# Editing an antibody Fv against a Lentzea N-acetyltransferase

The starting design is an antibody Fv that sits across a helix and the neighboring strands of an N-acetyltransferase from Lentzea, with the heavy chain (HC) making most of the contacts and the light chain (LC) at the edge. Every structure and outcome here is computed: a model's assessment of the predicted interface decides each ranking, and nothing has been measured.

Target sequence, possibly one domain of the protein: MGFMRITNNEAESRYEAHEDDELVGFLDYRRVGESVLLVHTESLREGRGIGSKLAEFALHDLENDKVTVTCPFVKRYLEKHPDPRVTVR

Starting Fv: VH: QVQLVQSGAEVKKPGSSVKVSCKASGGRIRFLVISWVRQAPGQGLEWMGWIYRLLDQLNYAQKFQGRVIITADESSNTAYMELNSLKSEDTAVYYCAKAVDFSSPRSGGKAILVPDIWGQGTMVTVSS VL: DIVLTQTPLSLPVSLGDQASISCRSSQSLLDKYGINSLHWYLQKPGQSPKLLIYKASNRYSGVPDRFSGSGSGTDFTLKISRVEAEDLGVYFCSQINDNYTTTFGAGTKLELK

A model of the two together, with the target as the first chain:
Amino acid sequence: MGFMRITNNEAESRYEAHEDDELVGFLDYRRVGESVLLVHTESLREGRGIGSKLAEFALHDLENDKVTVTCPFVKRYLEKHPDPRVTVR
Amino acid sequence: QVQLVQSGAEVKKPGSSVKVSCKASGGRIRFLVISWVRQAPGQGLEWMGWIYRLLDQLNYAQKFQGRVIITADESSNTAYMELNSLKSEDTAVYYCAKAVDFSSPRSGGKAILVPDIWGQGTMVTVSS
Amino acid sequence: DIVLTQTPLSLPVSLGDQASISCRSSQSLLDKYGINSLHWYLQKPGQSPKLLIYKASNRYSGVPDRFSGSGSGTDFTLKISRVEAEDLGVYFCSQINDNYTTTFGAGTKLELK
Repeated sequence: MGFMRITNNEAESRYEAHEDDELVGFLDYRRVGESVLLVHTESLREGRGIGSKLAEFALHDLENDKVTVTCPFVKRYLEKHPDPRVTVR
Repeated sequence: QVQLVQSGAEVKKPGSSVKVSCKASGGRIRFLVISWVRQAPGQGLEWMGWIYRLLDQLNYAQKFQGRVIITADESSNTAYMELNSLKSEDTAVYYCAKAVDFSSPRSGGKAILVPDIWGQGTMVTVSS
Repeated sequence: DIVLTQTPLSLPVSLGDQASISCRSSQSLLDKYGINSLHWYLQKPGQSPKLLIYKASNRYSGVPDRFSGSGSGTDFTLKISRVEAEDLGVYFCSQINDNYTTTFGAGTKLELK
């Protein structure tokens, strides 16, 4: 079992989850003005909670940014973990 | 500006246990890699383990496997290191430290976890 | 386990001297991406260690440019171009391996003659 980490790949405008060298999920975003739109989440390893960890990390990393969520996965995440700072849709 | 503040000095008898706390401020401990390192008087540094609560990862140095328990309590923003079955050789200053991943920002490669912010240390003295 | 051997163990200096400290690793610290996972710390008396150099040659934030790191593979050097009083203390090299375990050198004490 390798080391799992989440990073912000600014060049590709996405948060990425890696297990050592292997990409295991990502959360795409788009910057529009001063806002960050969370648009798409993909988990490449089912059943490991990677999508939820990506959402959690991204919302923490963006705590000082204006965030809008259009991603269906992150919307479901927010239903379970409300965050009044973000705009949905 | 993460800061780490540790619990006070302790004097323990052989065979007992100690639990050192490491309270974070300026950052949420859930998102930090917290490493534990000790230093016996007049000696060098010895890594004990680390915890990464966000991703539920733990790593213990082989020497301490079975005697050390590292935990983090998110509600109090505090990490803990518990060392059991204390011996006189366990007399040391115990440090917590937050690590930074200095690996490439692009995808790929292994993490390079390097402690950059250290607590003030906790002296634990084990004597009969 | 990766063993880090520092020389010298004690380095007496006068203020203004150049100082050079060696760290030798029992295994290569150069990864497949060309990165050396060798780091340097200073511990002043009564204080916690402070990070000086990471990945062999990168100065950590706030570290004066009189500190430089060099080396690759198994042999690494920390140099101080002009020693100041605030530089006195014990210098440690450290590494973290592919299994995310850490070892430290035994330390080099930089002290006044």

Numbering runs sequentially along each chain rather than by an antibody scheme. Binder residues carry HC or LC, and residues without a prefix belong to the target.

On the helix, HC Arg30 forms a salt bridge with Glu56, while HC Phe31 and HC Leu54 lie against Glu56 and Phe57. On the strands, Phe3 is surrounded by side chains that include HC Trp50, HC Tyr52 and LC Tyr100, and CDR-H3 reaches Arg5 and Glu16. HC Lys110 and LC Lys32 pair with Asp20 and Asp21 in a target loop. Each variant is made from, and compared with, the best design so far, called the parent.

1. LC asparagine 99 to glycine ranks better than the starting design. Neither residue at this CDR-L3 position keeps a steady contact with the target. Elsewhere, packing is lost between HC Tyr52 and Phe3, HC Lys110 and Asp20, and HC Ala111 and Arg5, so the contacts do not explain the gain. Glycine allows unusual backbone angles and may help the loop settle next to LC Tyr100, but that is conjecture. This variant becomes the parent.

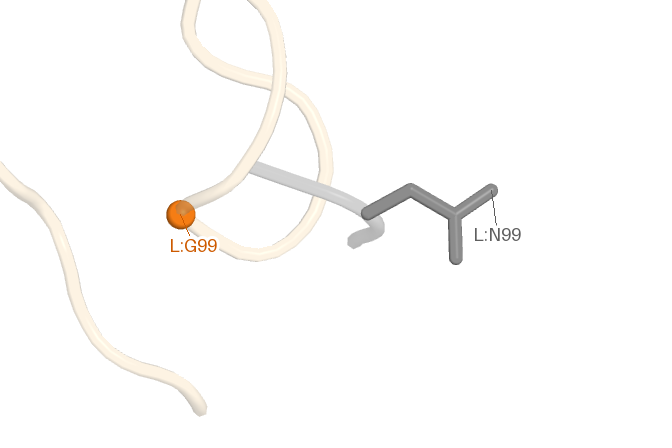
LC asparagine 99 to glycine, with the old side chain gray and the new residue orange; target residues, blue in the close-ups, are too distant to be drawn here. Here and below, any dashes link polar atoms that lie close in one sampled model; some don't hold up in repeat predictions, and the text doesn't count them.

2. For HC alanine 111 to tryptophan, the predicted effect is positive. The alanine in CDR-H3 touches only Phe3, whereas the indole covers both Phe3 and Arg5. A broad aromatic ring suits a phenyl group and the long, flat-ended arginine side chain, which probably accounts for the gain. Around it, HC Asn59 comes onto Phe3 as HC Leu113 leaves, and HC Leu55 loses Arg5 and Ile6. The tryptophan is carried forward.

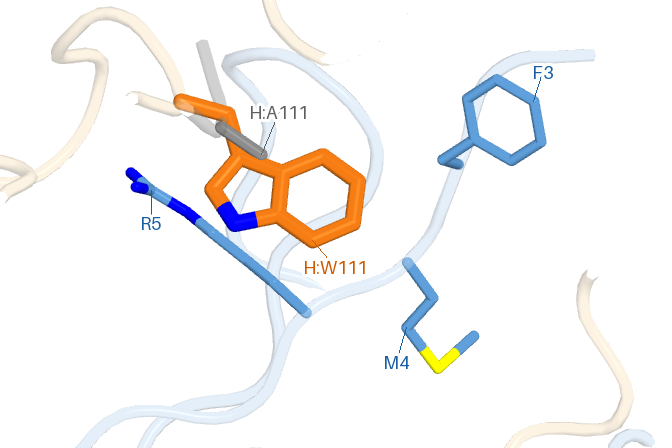
HC alanine 111 to tryptophan, with target Phe3, Met4 and Arg5.

3. HC serine 103 to arginine leaves the ranking about where it was. The serine's hydrogen bond to Arg5 gives way to packing between the two arginines. HC Asp101 gains a salt bridge to Arg5, and backbone hydrogen bonds form from HC Ser104 to Arg5 and HC Pro105 to Thr7. Against that, HC Gly109 loses its backbone bond to Arg5 and HC Trp111 comes off Phe3. The gains and losses seem to cancel, and the parent stays.

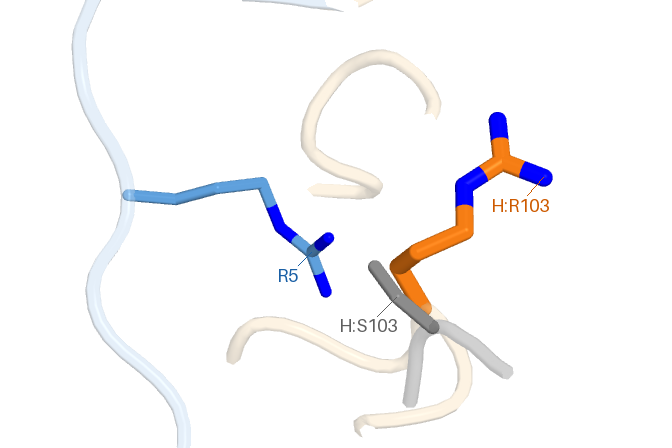
HC serine 103 to arginine, with target Arg5.

4. With HC tryptophan 50 to tyrosine, the variant ranks worse. Both rings, in CDR-H2, pack against Phe3, but tyrosine offers less hydrophobic surface and probably fills the space less well. The backbone bond from HC Gly109 to Arg5 also disappears. New packing by HC Leu55 on Arg5 and Ile6, and by HC Trp111 on Met4, does not rescue the variant, so HC Trp50 remains.

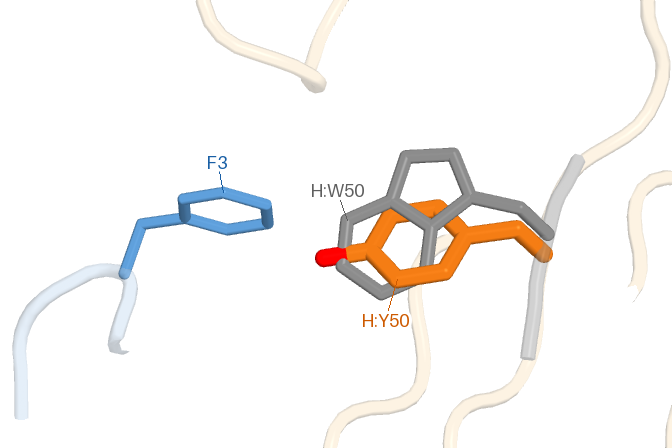
HC tryptophan 50 to tyrosine, with target Phe3.

5. HC arginine 30 to leucine has a negative predicted effect. In the parent, this CDR-H1 arginine pairs with Glu56 while lying close to the like charge of Lys53. Leucine removes that possible repulsion, but it also gives up the salt bridge and only grazes Glu56. The ion pair appears to be worth more than the nearby lysine costs, and the edit is dropped.

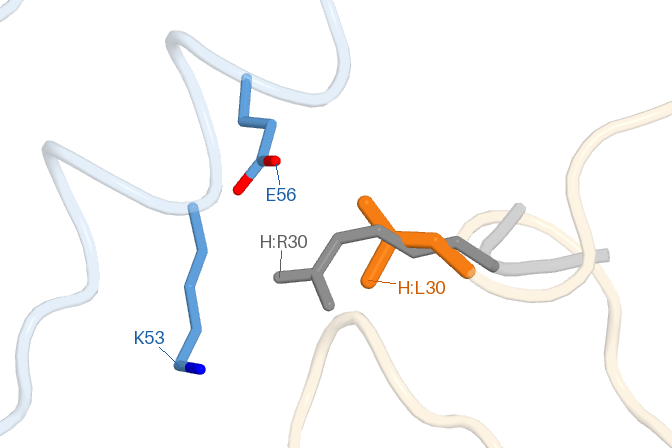
HC arginine 30 to leucine, with target Lys53 and Glu56.

6. HC phenylalanine 31 to proline ranks below the parent. The phenyl ring spans Glu56 and His60, one helical turn apart, while proline reaches only His60. HC Leu54 also loses its backbone hydrogen bond to Lys53. The smaller side chain likely leaves part of the helix uncovered, and proline's constrained backbone may disturb the loop as well. The phenylalanine stays.

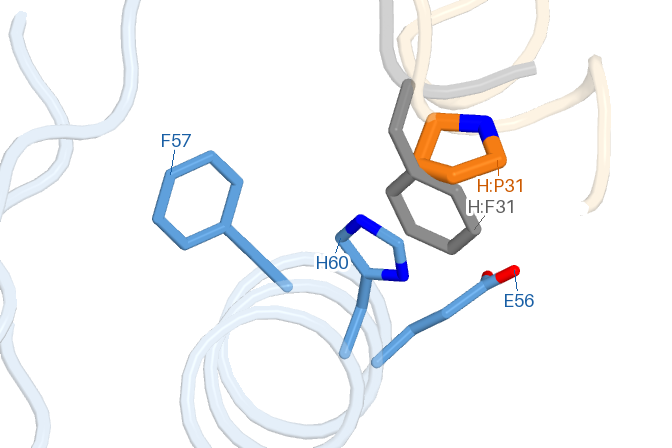
HC phenylalanine 31 to proline, with target Glu56, Phe57 and His60.

7. HC arginine 30 to lysine makes no appreciable difference to the ranking. Lysine keeps the salt bridge to Glu56, packs against that residue, and no longer sits close to Lys53. Taken with the leucine variant, this suggests that the position needs a positive charge within reach of Glu56, and that either basic side chain can supply it. The parent keeps its arginine.

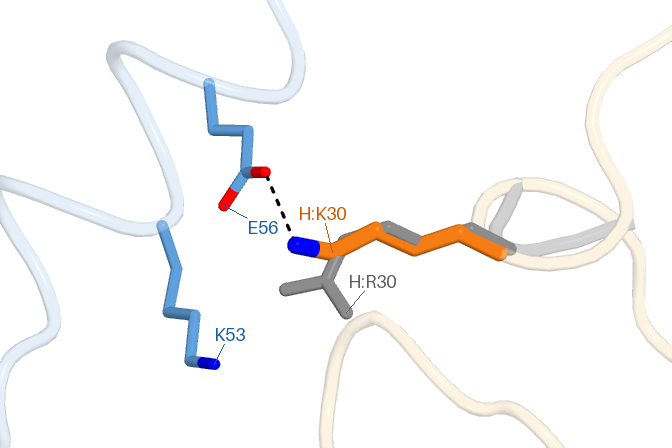
HC arginine 30 to lysine, with target Lys53 and Glu56.

8. For HC proline 105 to threonine, the predicted effect is neutral. The proline only brushes Asn9 and Glu16, and threonine does the same while also brushing Asn8. This part of CDR-H3 seems too peripheral for the exchange to matter, and the edit is not kept.

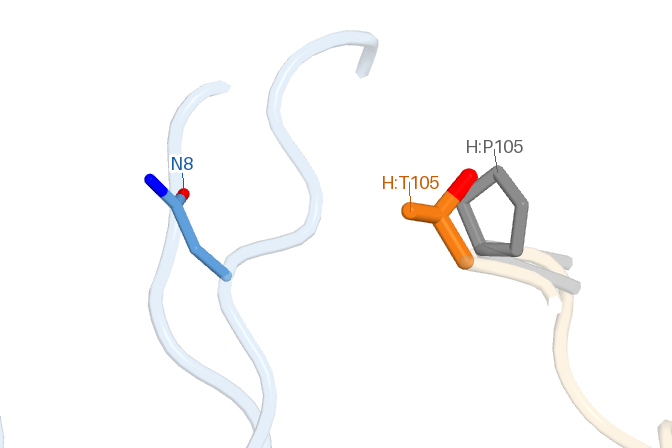
HC proline 105 to threonine, with target Asn8.

9. HC aspartate 101 to proline ranks worse. In the parent, the aspartate makes only glancing contact with Arg5 and Thr7, and proline has no steady contact at all. HC Ser103 loses its hydrogen bond to Arg5 and HC Trp111 loses Phe3, although HC Leu55 gains Ile6 and LC Lys32 pairs with Asp21. Proline may reshape CDR-H3, or the negative charge near Arg5 may be missed; this variant cannot separate the two. The aspartate is retained.

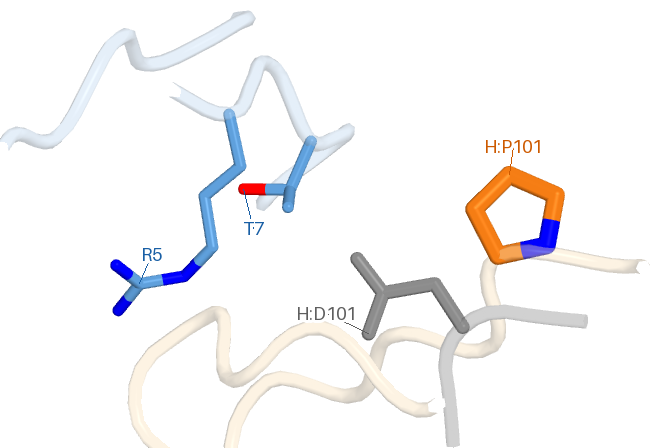
HC aspartate 101 to proline, with target Arg5 and Thr7.

10. HC serine 103 to glutamate ranks level with the parent. One might expect a salt bridge to Arg5, but the glutamate hardly reaches it and the serine's hydrogen bond is gone. HC Asp101 makes that salt bridge instead, while HC Trp111 adds Met4 and LC Lys32 pairs with Asp21. Serine, arginine and glutamate all fare alike here, so neither the charge nor that one hydrogen bond seems decisive. The parent is unchanged.

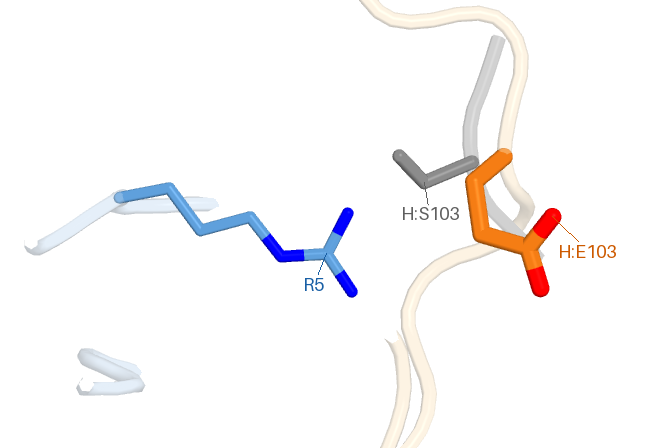
HC serine 103 to glutamate, with target Arg5.

11. HC phenylalanine 31 to leucine ranks far worse. Leucine still packs against Glu56 and His60, and HC Arg28 even gains a salt bridge to Glu56, so the contacts alone do not account for so large a drop. Since proline also ranks worse here, a reasonable inference is that this patch of helix prefers a broad, flat aromatic ring. HC Phe31 stays.

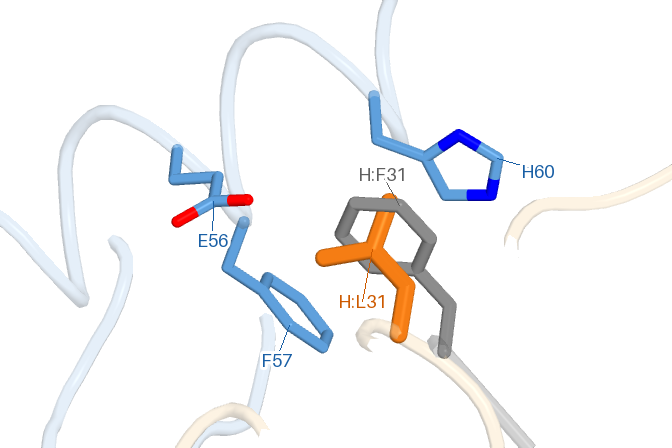
HC phenylalanine 31 to leucine, with target Glu56, Phe57 and His60.

12. With HC leucine 54 to phenylalanine, the predicted effect is positive. The CDR-H2 leucine packs against Glu56 and Phe57 and makes a backbone hydrogen bond to Lys53. Phenylalanine keeps all of this and adds packing on Lys53 and Ile6. The larger ring thus bridges helix and strand, probably filling hydrophobic space that leucine leaves open. This variant becomes the parent.

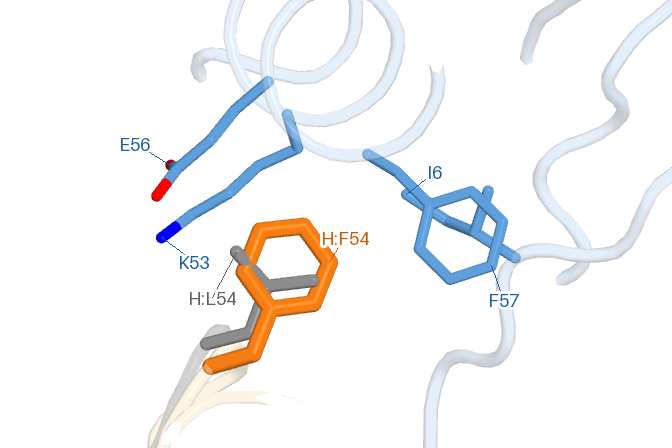
HC leucine 54 to phenylalanine, with target Ile6, Lys53, Glu56 and Phe57.

13. HC leucine 55 to isoleucine ranks worse than the new parent. Leucine lies against Met4 and Lys53, whereas isoleucine leaves both for Phe3. Nearby, HC Gln57 loses its packing on Met4 and its hydrogen bond to that residue's backbone. LC Tyr100 also loses its bond to Asp20, while LC Lys32 and LC Tyr33 pick up Asp21. The two side chains are the same size, so branching next to the backbone is the likely cause of the poorer fit. The leucine is kept.

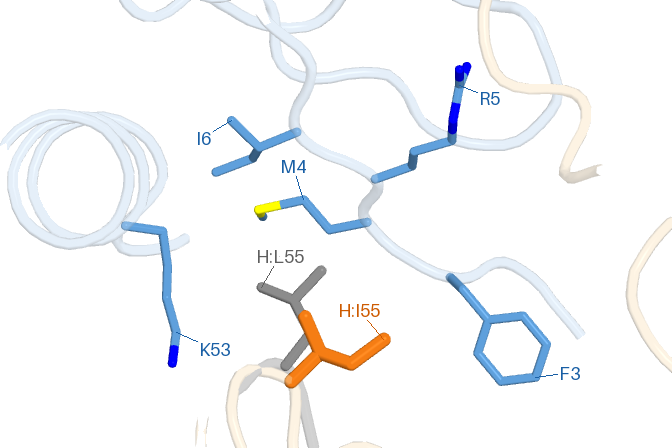
HC leucine 55 to isoleucine, with target Phe3, Met4, Arg5, Ile6 and Lys53.

14. HC leucine 58 to alanine has essentially no predicted effect. Both residues make only marginal contact with Phe3, so the leucine's extra bulk appears to add little to the interface. The parent stands.

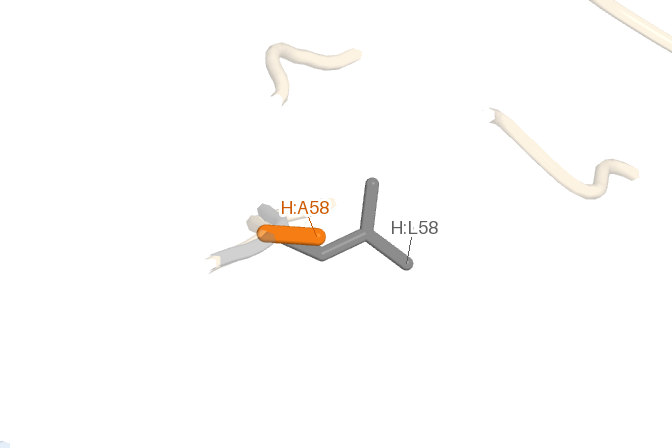
HC leucine 58 to alanine, with no target residue near enough to be drawn.

15. HC phenylalanine 31 to leucine, now made alongside HC Phe54, has a strongly negative predicted effect. This time leucine holds only His60 and loses Glu56. The large drop appears in both backgrounds, which suggests that a second ring on the helix cannot stand in for the one at HC position 31. The edit is discarded.

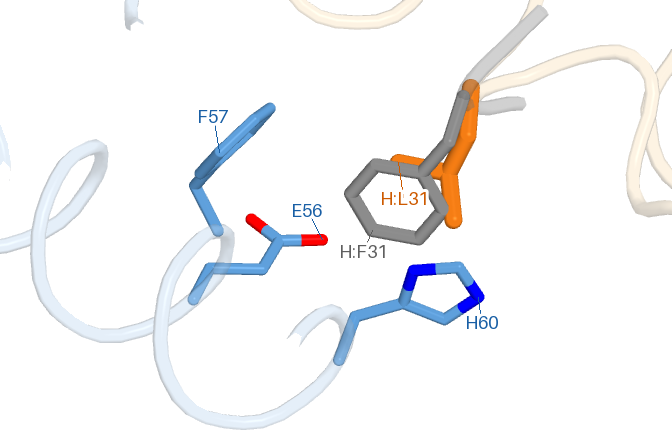
HC phenylalanine 31 to leucine in the HC Phe54 background, with target Glu56, Phe57 and His60.

The best design is variant 12, which carries LC asparagine 99 to glycine, HC alanine 111 to tryptophan and HC leucine 54 to phenylalanine. It ranks far better than the starting design, and its interface is predicted with confidence.

Final Fv: VH: QVQLVQSGAEVKKPGSSVKVSCKASGGRIRFLVISWVRQAPGQGLEWMGWIYRFLDQLNYAQKFQGRVIITADESSNTAYMELNSLKSEDTAVYYCAKAVDFSSPRSGGKWILVPDIWGQGTMVTVSS VL: DIVLTQTPLSLPVSLGDQASISCRSSQSLLDKYGINSLHWYLQKPGQSPKLLIYKASNRYSGVPDRFSGSGSGTDFTLKISRVEAEDLGVYFCSQINDGYTTTFGAGTKLELK

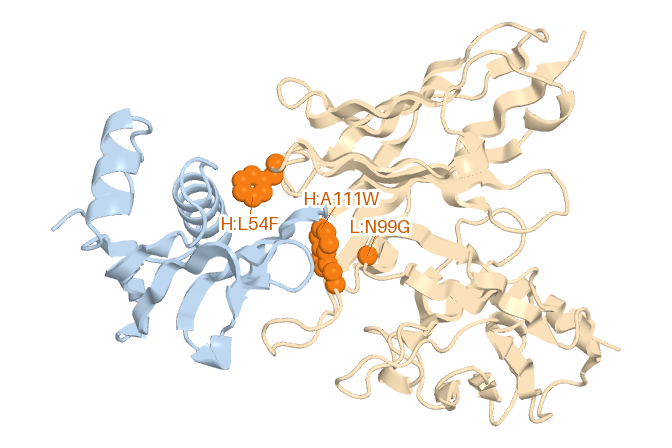
The final complex, with the target pale blue, the binder pale orange and the side chains that differ from the start as orange spheres.

Against this target, the predictions favor large aromatic side chains on two adjoining patches. On the strands, that means tryptophan at HC 50 against Phe3 and at HC 111 across Phe3 and Arg5. On the helix, it means phenylalanine at HC 31 over Glu56 and His60, and at HC 54, where the ring reaches from Phe57 to Ile6. They also favor arginine or lysine at HC 30 for Glu56, and leucine at HC 55, which lies on Met4 and Lys53 while HC Gln57 bonds to the Met4 backbone. Glycine is preferred to asparagine at LC 99, although it makes no steady contact. HC 58, 103 and 105 tolerate the replacements tried. The changes the predictions disfavor are a smaller ring at HC 50, an uncharged leucine at HC 30, isoleucine at HC 55, proline at HC 101 and, above all, loss of the aromatic ring at HC 31.